A binder for this site has to cover exposed aromatic rings while accommodating the acidic and basic side chains around them, and burying a ring is of little use if it strands a charge away from water. The target is an alpha/beta-hydrolase family hydrolase from Bosea, possibly just one domain of it, and the binder is an 88-residue minibinder that meets it with two helices. Every structure and outcome here is computed, and none has been tested at the bench.

Target sequence: MKLRRISKRTVKPDRWAAFDSLSQPVRQALAHAAHPLDPLKLISAGSVDDALRRIARLDAAARRRVDRSE

Starting binder: GEARRRELIRQLAALYRRMRVLARRYRARIARQGKSSPRGDELERRGYQGKAQLEKLASTPSATLAEFEELLAASRETFREFAAFLAQ

Folding the sequences together gives this model.
Amino acid sequence: MKLRRISKRTVKPDRWAAFDSLSQPVRQALAHAAHPLDPLKLISAGSVDDALRRIARLDAAARRRVDRSE
Amino acid sequence: GEARRRELIRQLAALYRRMRVLARRYRARIARQGKSSPRGDELERRGYQGKAQLEKLASTPSATLAEFEELLAASRETFREFAAFLAQ
Repeated sequence: MKLRRISKRTVKPDRWAAFDSLSQPVRQALAHAAHPLDPLKLISAGSVDDALRRIARLDAAARRRVDRSE
Repeated sequence: GEARRRELIRQLAALYRRMRVLARRYRARIARQGKSSPRGDELERRGYQGKAQLEKLASTPSATLAEFEELLAASRETFREFAAFLAQ
């Protein structure tokens, strides 16, 4: 959906809108991730496979951060 | 049966449409106040992830009515919490 005459100057990135713009396989993978990942980090992926690999990397990085928080 | 499953899916879909309205109001509040809130961000995430869970259940032949009902109860709670958060 196109913002009218207003672009990013008055509207901050919307995680729900970003999530909805993802393909169904990517949305489902994100929902099944072990950690809360930000869908804004996935909208730039060039393909479903790229997005799925990025989800796996982000989830692993989040796990390592949790494991190191001692 | 099948009729109850379809009704639960319809109720959940309608609820997520209403939660999206709350999420847009939250984003408008952030734009005006210049700050976000961990609580608001959590409620927004529960909303769109709940929608994804509905999509998963609806595409899963073995999904039970209890799973749909549990999701509906959780999503109604999220809606109440989000609405209360925005009322503050």

Each mutant is made from the best binder so far, the template, and is judged against it.

The first mutant pairs E44W with Y48M on helix 2. Binder Glu44 forms a salt bridge with target Arg15, close to target Asp14, while binder Tyr48 lies against the target's Arg15, Trp16, Phe19 and Pro39. The predicted call is that binding falls sharply. No reliable pose emerges, but giving up an ion pair and a broadly buried ring together is a plausible cause.

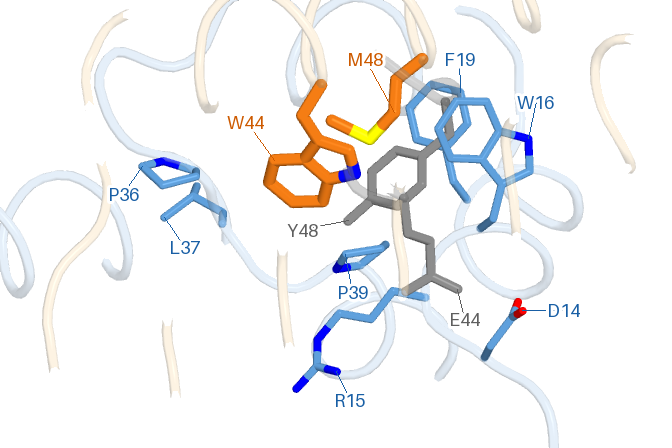
Y48M and E44W near target Asp14, Arg15, Trp16, Phe19 and Pro39, with old side chains gray, new ones orange and target residues blue. Here and below, any dashes link polar atoms that lie close in one sampled model; the text follows the consensus of the predictions, so the two can differ.

Y48F with E55N removes the hydroxyl from that same ring and replaces binder Glu55, the salt-bridge partner of target Arg27. The predicted binding outlook is strongly negative. The binder cannot be placed with confidence. A short, neutral asparagine would not keep the ion pair, though its share of the damage cannot be separated from the phenylalanine's.

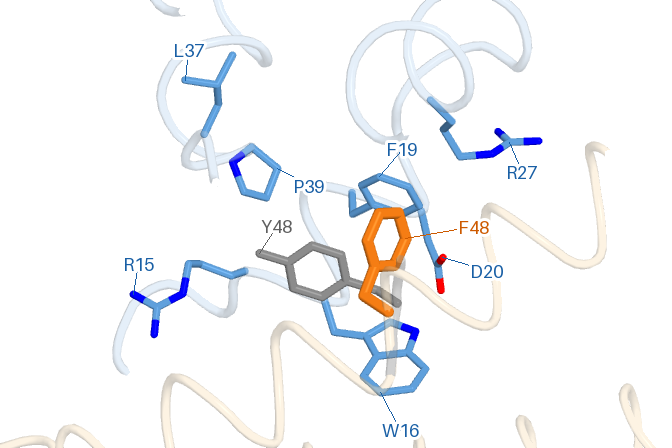
Y48F laid onto the template's pose, with target Arg15, Trp16, Phe19 and Pro39.

R27D and Y48V change binder Arg27, which rests on target Asp14 from helix 1 near the like charge of target Arg15, and again the ring of binder Tyr48. On the prediction, this mutant may well bind less tightly than the template. Its pose is uncertain. Aspartate ought to relieve the repulsion, so one reading is that valine is too small to cover what the ring covers.

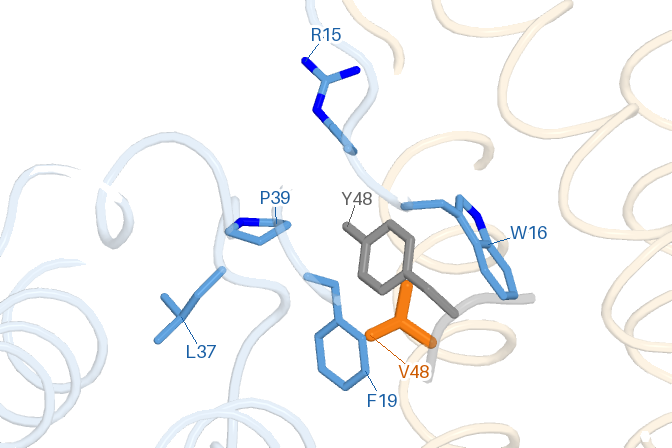
Y48V beside target Arg15, Trp16, Phe19, Leu37 and Pro39.

In R20M with S59Q, binder Arg20 starts out against target Trp16, and binder Ser59 only grazes target Gln28. Computationally, the mutant binds unfavorably compared with the template. There is no dependable geometry to explain why, although methionine lacks the flat, charged group with which arginine can engage an indole or nearby acids.

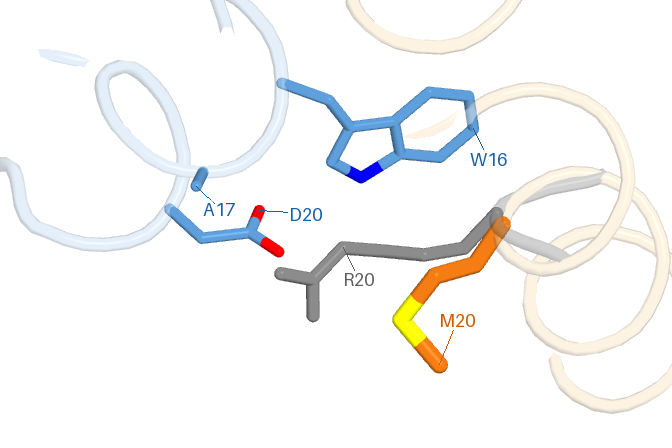
R20M laid onto the template's pose, near target Trp16, Ala17 and Asp20.

E44R with E55V replaces the two binder glutamates that pair with target Arg15 and target Arg27, respectively. Carrying these edits, the binder forms a predicted interaction weaker than the template's. The new contacts are unresolved, but neither salt bridge can survive, and an arginine at binder position 44 would probably face a like charge.

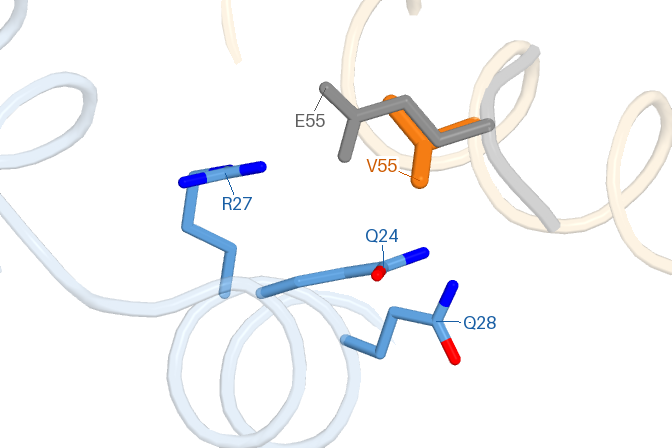
E55V laid onto the template's pose, with target Gln24, Arg27 and Gln28.

M19W and A23V enlarge binder Met19 and Ala23, which sit a turn apart on helix 1 and both touch target Trp16. Here the prediction calls for much stronger binding, and this mutant becomes the template. Both new side chains still meet that tryptophan, and presumably enclose it more fully, though neither can take the credit alone. The pose also shifts. Binder Arg27 moves from target Asp14 to target Arg15, binder Asp41 trades its salt bridge with target Arg15 for contact with target Pro36, and binder Arg45 gains a hydrogen bond to the backbone of target Ala33.

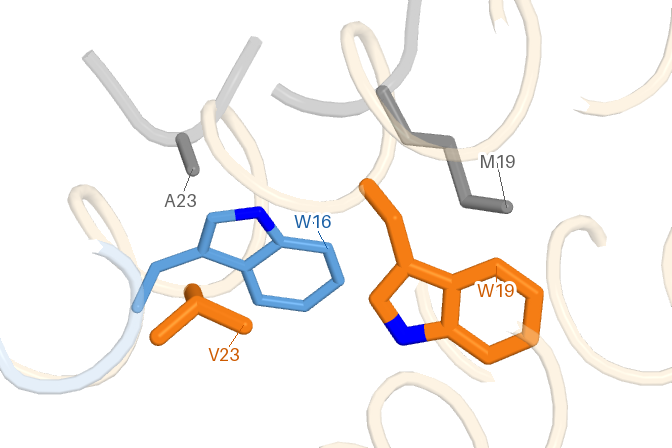
M19W and A23V beside target Trp16.

V23M with K51R alters binder Val23, which touches target Trp16, and binder Lys51, which lies along target Trp16 and Phe19 and pairs with target Asp20. The computed outlook for binding is far poorer. No convincing pose is found. Since the charge is preserved, the trouble may be the fit of longer or broader side chains around the target's tryptophan.

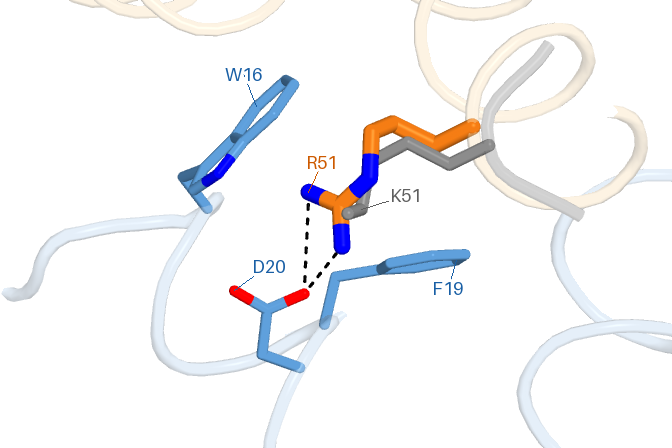
K51R with target Trp16, Phe19 and Asp20.

D41M and Y48F change binder Asp41, next to target Pro36, and binder Tyr48, now against target Trp16, Phe19 and Pro39. As modelled, the pair may well bind far less tightly than the template. Without a trustworthy pose, the contacts offer no explanation. Both edits remove polar groups, and either or both could be responsible.

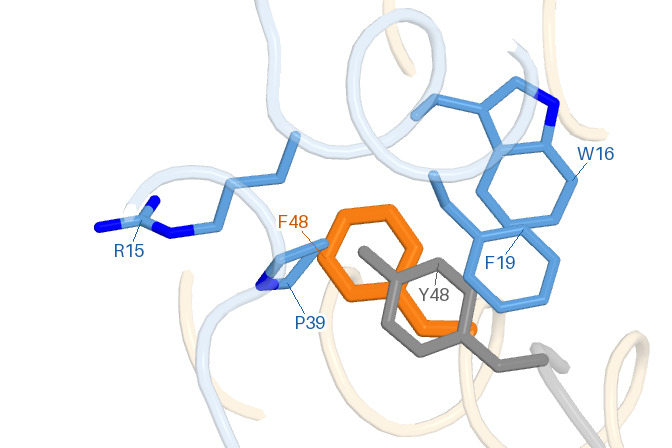
Y48F among target Arg15, Trp16, Phe19 and Pro39.

R45A with E55A trims two long side chains on helix 2. Binder Arg45 hydrogen bonds to the backbone of target Ala33 and Ala34 and leans on target His35 and Pro36, while binder Glu55 pairs with target Arg27. In the computation, this mutant compares very unfavorably with the template. Its placement is unclear, but methyl groups can replace none of those polar bonds, so the helix probably loses two holds at once.

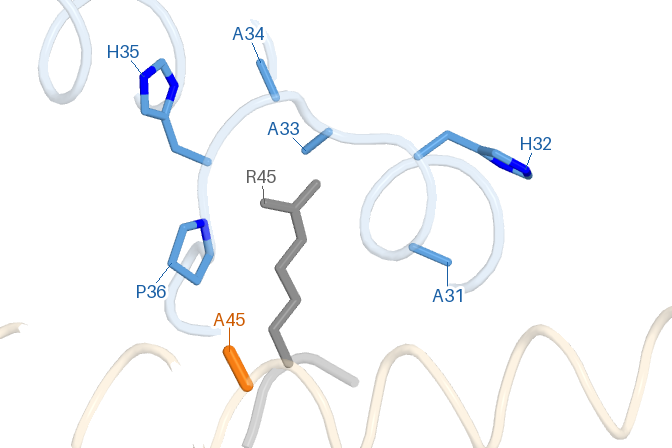
R45A alongside the target stretch from Ala31 to Pro36.

G47M with Y48W adds bulk at binder Gly47, which scarcely reaches target Trp16, and at binder Tyr48, seated on target Trp16, Phe19 and Pro39. With these edits, the modelled interaction is much weaker than the template's. The complex has no well-defined arrangement, and crowding by two large neighbors is a reasonable guess at the cause.

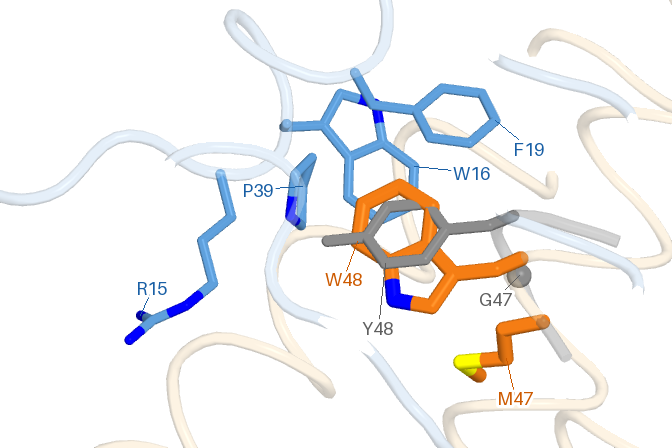
Y48W and G47M near target Arg15, Trp16, Phe19 and Pro39.

V23W and R24N replace binder Val23, against target Trp16, and binder Arg24, which forms a salt bridge with target Asp14. The predicted verdict is a large loss of binding, with no secure pose. An indole may not fit where valine does, and asparagine cannot supply the charge for the bridge.

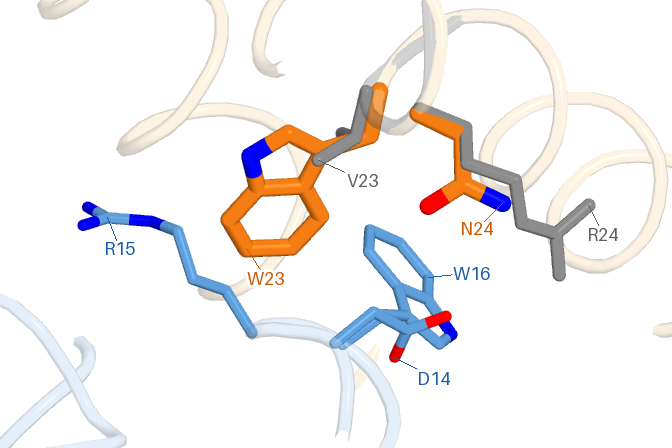
V23W and R24N laid onto the template's pose, with target Asp14, Arg15 and Trp16.

V23K with R45N puts a charge at that same contact with target Trp16 and shortens binder Arg45, the partner of the target backbone at Ala33 and Ala34. The modelled binding outlook is negative. In a shifted pose, binder Lys23 keeps contact with target Trp16 and pairs with target Asp14, while binder Asn45 hydrogen bonds to target Arg15. Binder Arg20 switches from target Asp14 to target Asp20. The new polar bonds apparently do not repay what is lost, perhaps because a lysine beside the ring must shed some water.

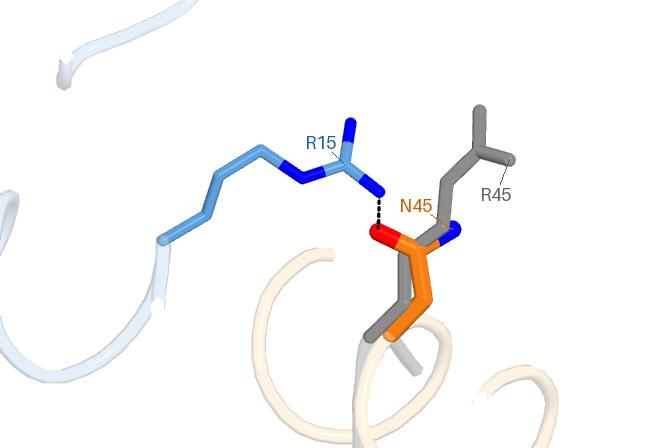
R45N near target Arg15, with the old binder laid onto the new pose.

Y48A with K51W moves aromatic bulk one turn along helix 2. Binder Tyr48 and Lys51 both touch target Trp16 and Phe19, and the lysine also pairs with target Asp20. By prediction, this mutant may well hold the target much less tightly than the template does. It finds no clear seat. Alanine likely leaves a gap that the displaced ring cannot fill, and the ion pair is given up too.

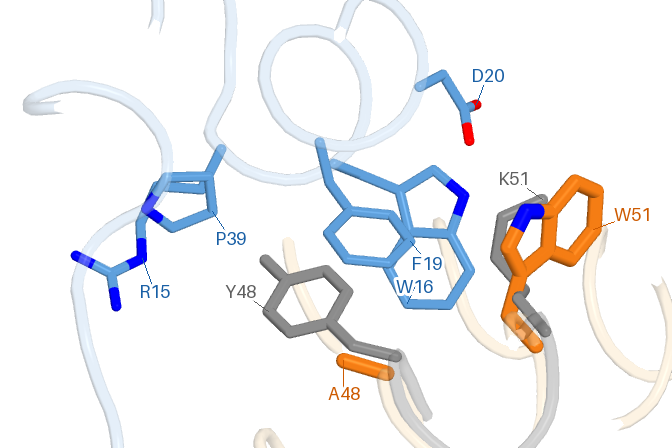
K51W and Y48A laid onto the template's pose, with target Trp16, Phe19, Asp20 and Pro39.

E42D and A52Q change binder Glu42, which just brushes target Pro36, and binder Ala52, whose backbone hydrogen bonds to target Gln28. Computationally, binding is far less favorable than for the template. New contacts cannot be assigned. With the binder's backbone so near the target, a long polar glutamine may lack room, though the aspartate could contribute as well.

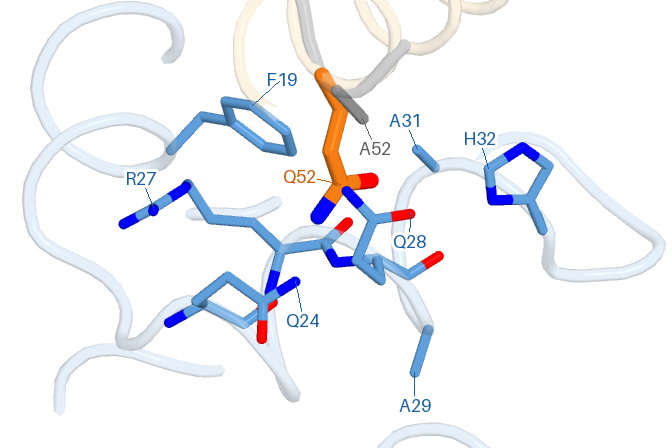
A52Q laid onto the template's pose, near target Phe19, Arg27, Gln28 and Ala31.

R45N with Y48M edits the binder arginine that holds the target backbone at Ala33 and Ala34, and the binder tyrosine on target Trp16, Phe19 and Pro39. Carrying both, the binder is expected to interact much more weakly than the template. No firm pose results. Each edit has already appeared in a losing pair, and a flexible methionine is plausibly a poor substitute for a flat ring.

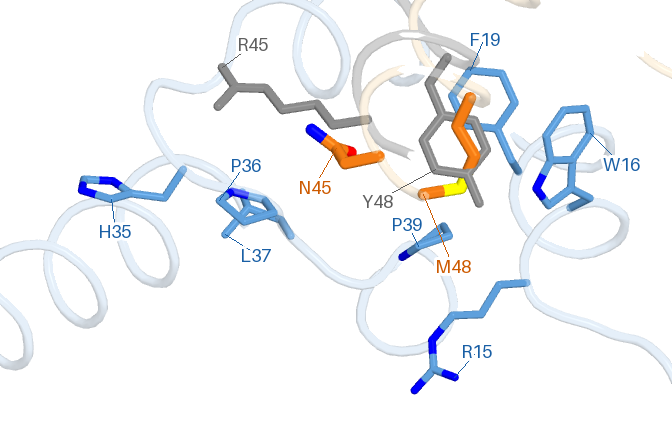
Y48M and R45N with target Trp16, Phe19, His35, Pro36 and Pro39.

E44D with R45Y shortens binder Glu44, paired with target Arg15, and puts a ring in place of binder Arg45, which runs along the target from Ala33 to Pro36. The computed call is a steep drop in binding. The geometry is too uncertain to read, but aspartate may fall short of its partner, and tyrosine is unlikely to reproduce arginine's backbone bonds.

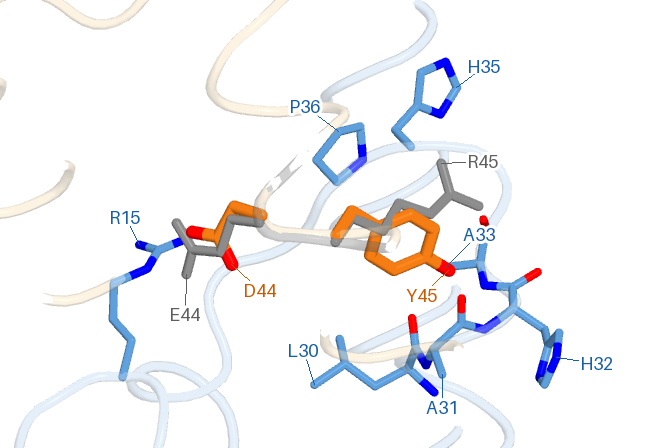
R45Y and E44D laid onto the template's pose, with target Arg15, Ala33, His35 and Pro36.

R20L and Q49Y affect both helices. Binder Arg20 pairs with target Asp14 and lies on target Trp16, while binder Gln49 touches target Ala31 and hydrogen bonds to its backbone. The predicted outlook is much worse binding, and the pose is unsettled. Leucine keeps nonpolar surface but forfeits the charge, and tyrosine may be too bulky for the glutamine's place.

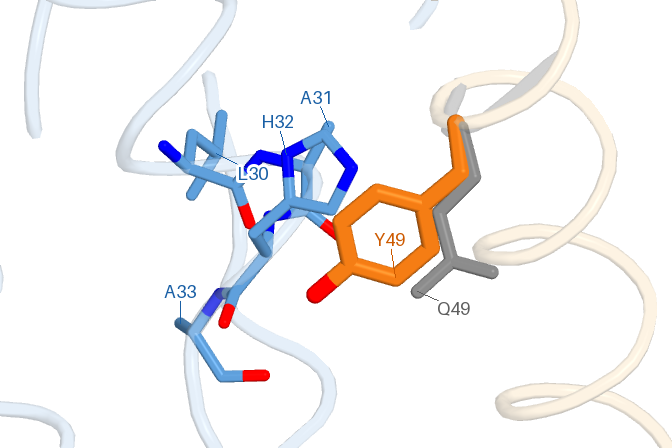
Q49Y laid onto the template's pose, beside target Leu30, Ala31, His32 and Ala33.

Y48F with A52V changes binder Tyr48, on target Trp16, Phe19 and Pro39, and binder Ala52, with its backbone bond to target Gln28. As modelled, this mutant may well bind more tightly than the template, and it takes over that role. Binder Phe48 keeps the ring's contacts and adds target Arg15, while binder Val52 settles against target Phe19 and Ala31. The pose shifts, bringing binder Tyr16 onto target Trp16, binder Arg20 from target Asp14 to target Asp20, and binder Arg27 from target Arg15 to target Asp14. Y48F fares badly beside E55N or D41M, so its value seems to depend on its company. Valine may extend the nonpolar patch in a way that suits phenylalanine, but neither edit is tested alone.

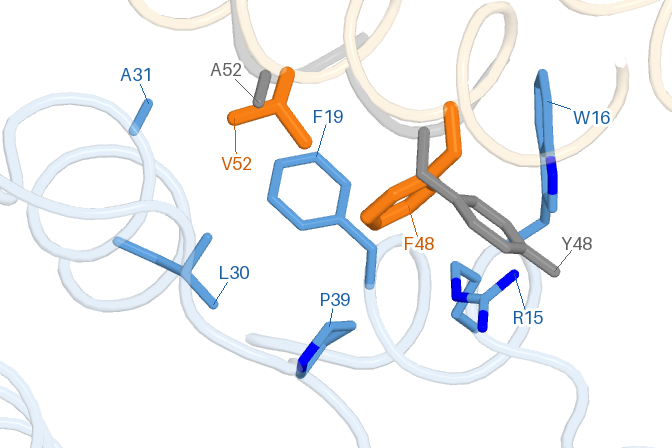
Y48F and A52V with target Arg15, Trp16, Phe19, Ala31 and Pro39, the old binder laid onto the new pose.

R27Y with R45D replaces two binder arginines. Binder Arg27 touches target Asp14 and hydrogen bonds to the backbone of target Lys12, while binder Arg45 has no lasting partner in this template. Carrying these edits, the binder forms a stronger predicted interaction than the template, and both are kept. Binder Tyr27 lies against target Lys12 and Asp14, and binder Asp45 forms a salt bridge with target Arg15. Binder Arg20 also regains target Asp14, and binder Glu44 hydrogen bonds to target Trp16. Less positive charge probably suits this basic stretch of the target. The earlier edits at binder position 45 remove an arginine that is bonded to the target backbone, whereas here there may be little to lose.

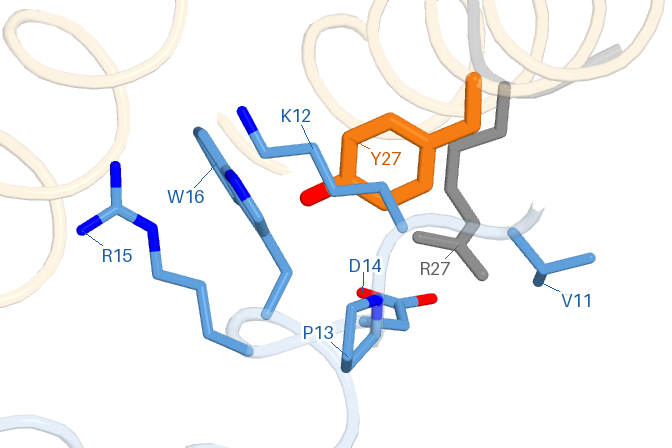
R27Y alongside the target stretch from Val11 to Trp16.

The best design overall carries M19W, A23V, R27Y, R45D, Y48F and A52V. It is predicted to bind far better than the start, with a confidently modelled interface.

Final binder: GEARRRELIRQLAALYRRWRVLVRRYYARIARQGKSSPRGDELEDRGFQGKVQLEKLASTPSATLAEFEELLAASRETFREFAAFLAQ

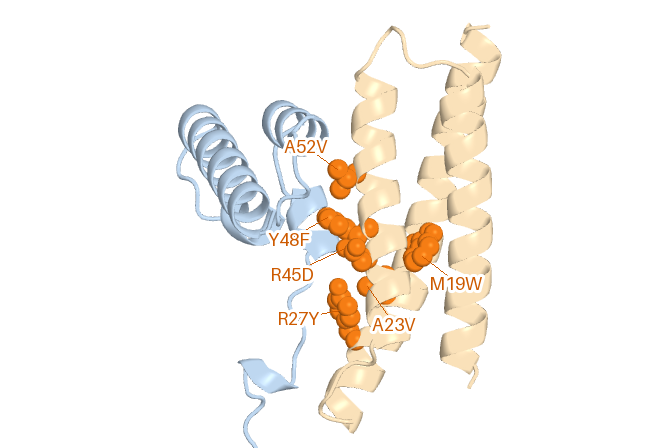
The whole final complex, with the target pale blue, the binder pale orange and side chains that differ from the start as orange spheres.

What the predictions favor is a closely fitted cover over target Trp16 and Phe19. On helix 1, binder Tyr16, Trp19, Arg20 and Val23 gather around the target's tryptophan, with a large ring at position 19 and a compact hydrophobe at 23. On helix 2, the favored combination is a six-membered aromatic ring at 48 and a small branched hydrophobe at 52, with binder Lys51 lying along both target rings.

Around that core, they favor complementary charge. Binder Arg20 and Lys51 serve target Asp20, with the arginine also reaching target Asp14. Binder acids at 41, 44 and 45 face target Lys12 and Arg15, binder Tyr27 covers the adjoining loop, and binder Glu55 pairs with target Arg27. Binder Lys56 and Ser59 finish the edge at target His32.

The changes to avoid, all inferred from paired edits, are a nonaromatic residue or tryptophan at binder position 48, long or bulky side chains at 23, glutamine at 52, and replacement of binder Arg20, Glu44, Lys51 or Glu55. The choice of charge at binder position 45, and of tyrosine or phenylalanine at 48, appears to depend on the pose and the neighboring residues, and is best judged together with them.